Interviewer: The target is a type II toxin-antitoxin system RelE/ParE family toxin from Micrococcales: MTEHKPVQLLDGSSVVLAIVRPSGACDTQEFLRSLNFRFLARYQRYLEYLRDGVLIKSPENFRRLSLPGSAAVVFEIKVDKYRLYIVRFRSAWYATHGRVKPKDNQVNQEIKKALEIFWEGIGDVS

The starting antibody Fv, with its heavy chain (HC) and light chain (LC) each numbered sequentially, is: VH: EVQLVQSGAEVKKPGSSVKVSCKASGGINILYATSWVRQAPGQGLEWMGGILHINDSPNYAQKFQGRVTITADESTSTAYMELSSLRSEDTAVYYCARGPVGYVWGRIWGQGTLVTVSS VL: NFMLTQPHSVSESPGKTVTISCTRSSGSIGSSPVYWYQQRPGSAPTTVIYRNNKRPSGVPDRFSGSIDSSSNSASLTISGLKTEDEADYYCQSGGSTPTVGVFGGGTKLTVL

Designer: Every structure and outcome here is predicted, and none rests on a binding measurement.

Interviewer: What comes of the first step, HC N29->F with HC G102->A?

Designer: The result is a poorer predicted binder. In CDR-H1, N29 hydrogen-bonds to the backbone of target Q8 and L9, which a phenylalanine side chain cannot do, and F29 finds no lasting contact. In CDR-H3, position 102 only grazes the target as either residue. New contacts form elsewhere, but HC I30 leaves target Q29 and HC I54 loses its backbone hydrogen bond to target R33. The lost bonds may explain the decline, though neither edit is isolated.

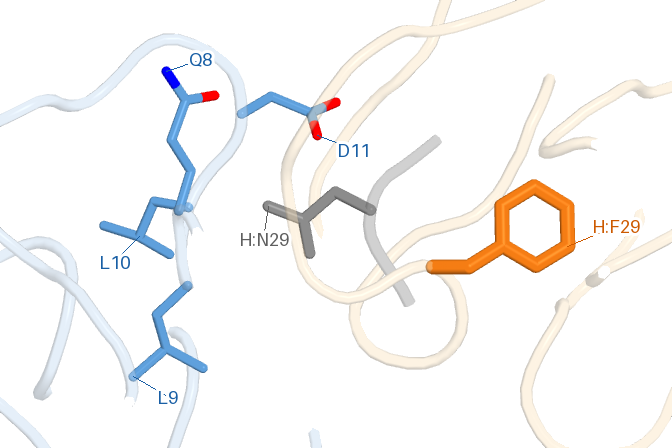
HC N29->F near target Q8, L9, L10 and D11, with the old side chain gray, the new one orange and target residues blue. The close-ups each come from a single predicted structure, whose polar contacts are dashed; a bond that most other predictions lack is treated as absent in the text.

Interviewer: Back on the starting design, what about HC R98->H with HC R107->K?

Designer: That pair makes a far poorer predicted binder. These CDR-H3 arginines form salt bridges, R98 with target D11 and R107 with target E48. Lysine keeps the charge while histidine is mostly neutral, so losing the D11 pairing is a plausible cause. The variant has no reliable placement on the target in which to check that.

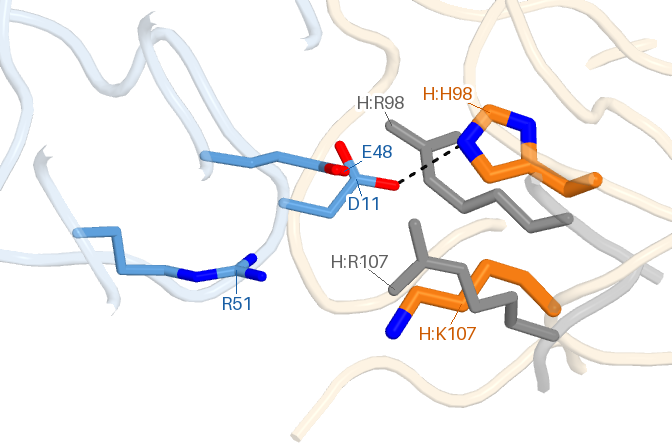
HC R98->H and HC R107->K with target D11, E48 and R51.

Interviewer: And HC L31->N together with LC P98->D?

Designer: Again the predicted binder is much poorer. HC L31 lies against target L9, L40 and Q44, while LC P98, in CDR-L3, rests on target F37. The new contacts are uncertain, but both edits bring polar groups to a largely hydrophobic surface, where shedding their water is probably costly.

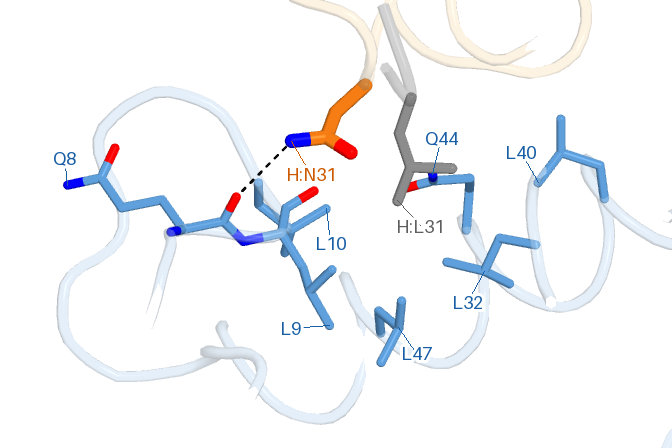
HC L31->N among target L9, L10, L32, L40 and Q44.

Interviewer: How does HC L31->F fare alongside HC Y32->A?

Designer: It is a far poorer predicted binder, with no dependable bound arrangement. Phenylalanine is hydrophobic but may be too bulky for the leucine's place. Alanine removes a ring that lies against target L10 and D11, from a residue that also hydrogen-bonds to the D11 backbone. Either edit could be responsible.

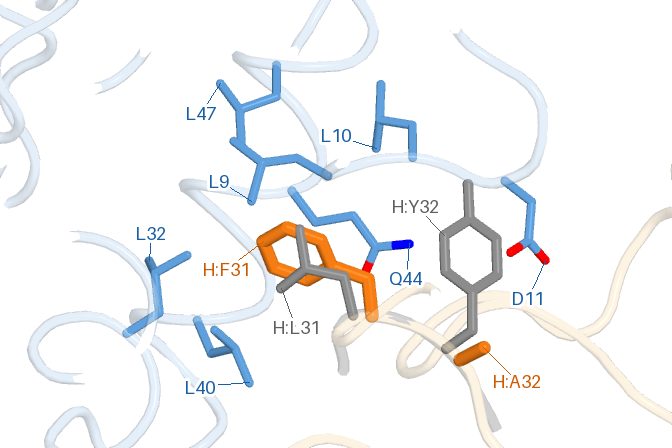
HC L31->F and HC Y32->A with target L9, L10, D11, L40 and Q44.

Interviewer: What happens with HC Y32->F and HC I54->V?

Designer: These also yield a much poorer predicted binder. Y32 loses only its hydroxyl, and I54, which sits in CDR-H2 against target R33 and L40, loses one carbon. A polar contact or a close fit may be at stake, but the variant's position is too uncertain to explain so large a drop.

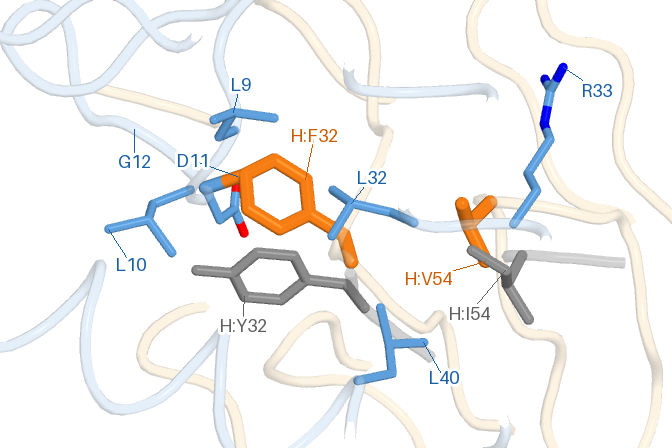
HC Y32->F and HC I54->V with target L10, D11, R33 and L40.

Interviewer: What follows from HC I30->Q with HC G102->F?

Designer: A far poorer predicted binder, which settles into no clear position. I30 offers a hydrophobic surface to target Q29 and R33, and glutamine makes it polar. G102 skims target F37, A41 and Q44, where a large ring might not fit. Both explanations are inferences.

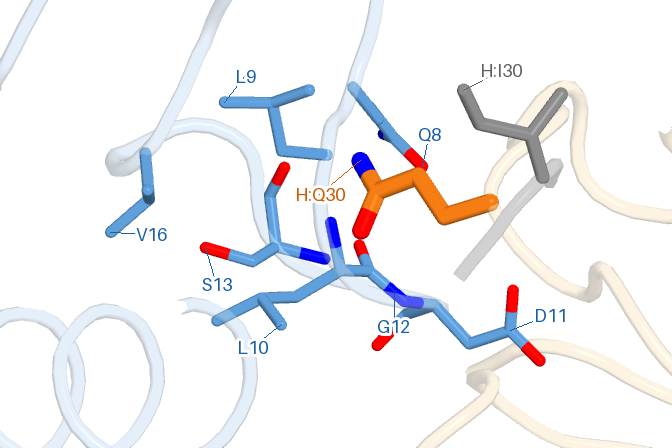
HC I30->Q, with the variant laid onto the earlier design's pose, near target Q8, L9, L10 and D11.

Interviewer: Suppose the edits are HC R107->D and LC P98->Y.

Designer: Then the design is a poorer predicted binder. R107 pairs with target E48 but also sits near the like charge of target R51. Aspartate removes both interactions and gains no stable partner. LC Y98 meets target F37 as the proline does, so the missing salt bridge is the likelier cause.

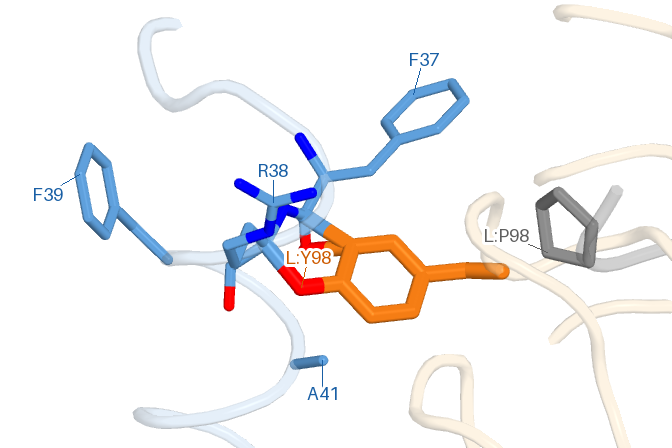
LC P98->Y beside target F37, R38, F39 and A41.

Interviewer: What does HC I30->S do alone?

Designer: It makes a poorer predicted binder. Isoleucine leans on target Q29 and R33, whereas serine just brushes Q29. Neighbouring HC N29 also loses its hydrogen bond to the target L9 backbone, suggesting that the larger hydrophobic side chain helps seat the loop.

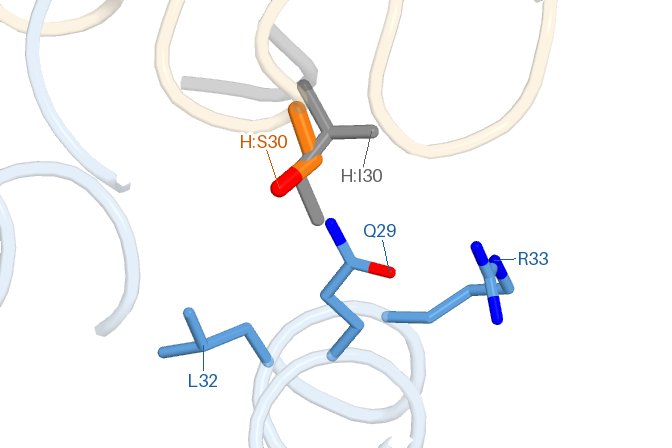
HC I30->S beside target Q29, L32 and R33.

Interviewer: And HC Y32->N alone?

Designer: The predicted binder is poorer here too. Asparagine hydrogen-bonds to target D11 but gives up the tyrosine's packing against target L10 and D11. A polar contact apparently does not replace the ring in this setting.

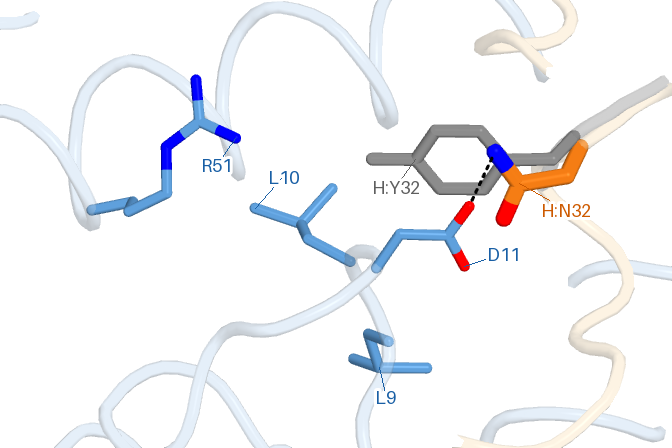
HC Y32->N with target L9, L10, D11 and R51.

Interviewer: Still from the starting design, what about HC I28->T?

Designer: This is a better predicted binder and becomes the best design so far. I28 has no persistent contact, and threonine only grazes target Q8, but the surroundings shift. HC I30 trades target R33 for L9, HC I54 trades target L40 for L32, and the HC V101 backbone gains a hydrogen bond to target Q44. HC N29 loses its bond to target L9. The benefit seems indirect, and no single contact explains it.

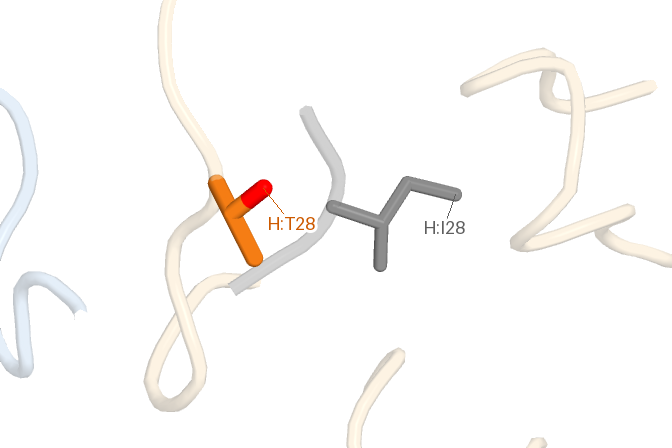
HC I28->T, with the old binder laid onto the new pose and no target residue close enough to draw.

Interviewer: With HC T28 kept, how do HC N29->S and HC N55->Y fare?

Designer: They give a better predicted binder, and both carry forward. N29 has no stable contact by now, while serine nestles against target Q8, L10 and D11 and hydrogen-bonds to D11. In CDR-H2, N55 hardly reaches target R33, but tyrosine lies against R33, F37 and L40 and hydrogen-bonds to the backbone of target L35, N36 and F37. Its ring and polar tip seem suited to that mixed surface. HC P100 loses contact with target Q44, and the gain cannot be assigned to either edit alone.

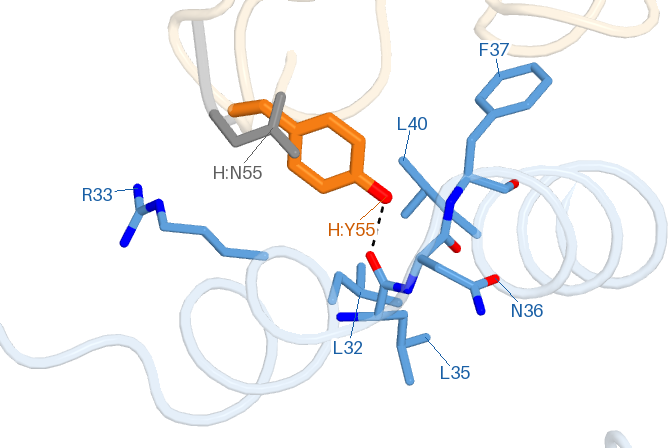
HC N55->Y with target R33, L35, N36, F37 and L40.

Interviewer: What does adding HC L52->I and LC S32->N do?

Designer: Out comes a better predicted binder, now the best design so far. HC position 52, in CDR-H2, touches target F37 with either side chain, and LC position 32, in CDR-L1, has no lasting contact before or after. The contacts do not explain the gain.

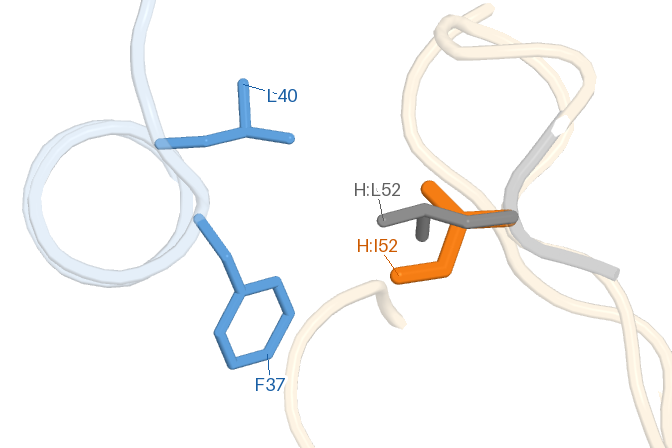
HC L52->I beside target F37 and L40.

Interviewer: On that design, what is the effect of HC Y55->H?

Designer: It becomes a poorer predicted binder. Histidine keeps target R33, L40 and the bond to the L35 backbone, but loses the packing on F37 and the bonds to N36 and F37. HC L31 also parts from target L10. Tyrosine's longer reach probably matters, and it stays.

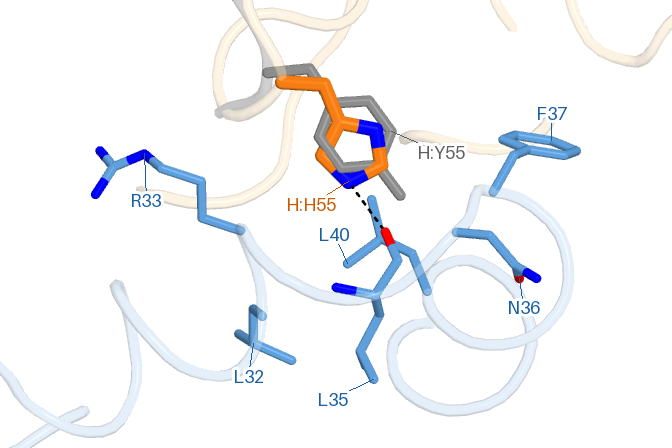
HC Y55->H with target R33, L35, N36, F37 and L40.

Interviewer: How about HC I30->Y with LC R51->K?

Designer: Compared with the best design so far, that is a poorer predicted binder. Y30 still meets target L9 and Q29 but loses the backbone-to-backbone hydrogen bond with target Q8. HC S29 loses contacts with target Q8 and D11, while HC T28 and Y32 take up D11, suggesting that the ring displaces the loop. In CDR-L2, R51 lies against target R45 despite their like charges, and lysine drops that contact. Either edit may contribute.

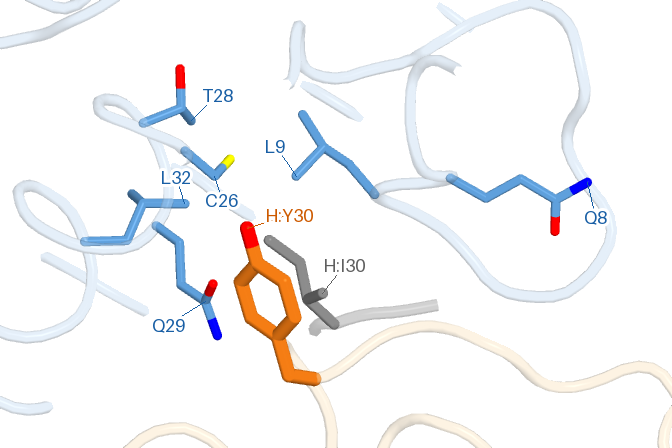
HC I30->Y near target Q8, L9, Q29 and L32.

Interviewer: Which design is best overall?

Designer: The one carrying HC I28->T, N29->S, L52->I and N55->Y with LC S32->N, a far better predicted binder than the start, with a confidently modelled interface: VH: EVQLVQSGAEVKKPGSSVKVSCKASGGTSILYATSWVRQAPGQGLEWMGGIIHIYDSPNYAQKFQGRVTITADESTSTAYMELSSLRSEDTAVYYCARGPVGYVWGRIWGQGTLVTVSS VL: NFMLTQPHSVSESPGKTVTISCTRSSGSIGSNPVYWYQQRPGSAPTTVIYRNNKRPSGVPDRFSGSIDSSSNSASLTISGLKTEDEADYYCQSGGSTPTVGVFGGGTKLTVL

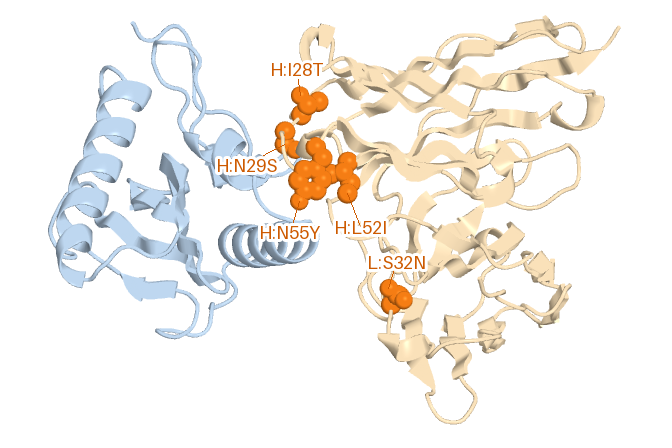
The whole final complex, with the target pale blue, the binder pale orange and side chains that differ from the start as orange spheres.

Interviewer: So what does this target want from a binder?

Designer: Along the target loop from Q8 to D11, the predictions favor small polar residues at HC 28 and 29, followed by aliphatic I30 and L31, which pair with the target backbone and pack against the nearby helices. HC R98 supplies a positive partner for target D11. Around target F37 and L40, they favor hydrophobic HC I52, I54 and V101 and LC P98, plus tyrosine at HC 55 to both pack and reach the backbone.

They argue against serine at HC 30, asparagine at HC 32 and histidine at HC 55. Paired edits also caution against polar or aromatic replacements at HC 30 and 31, and against removing the CDR-H3 arginines. The HC Y32 contacts and the HC R107 salt bridge are absent from the final interface, so their value may depend on how the loops sit.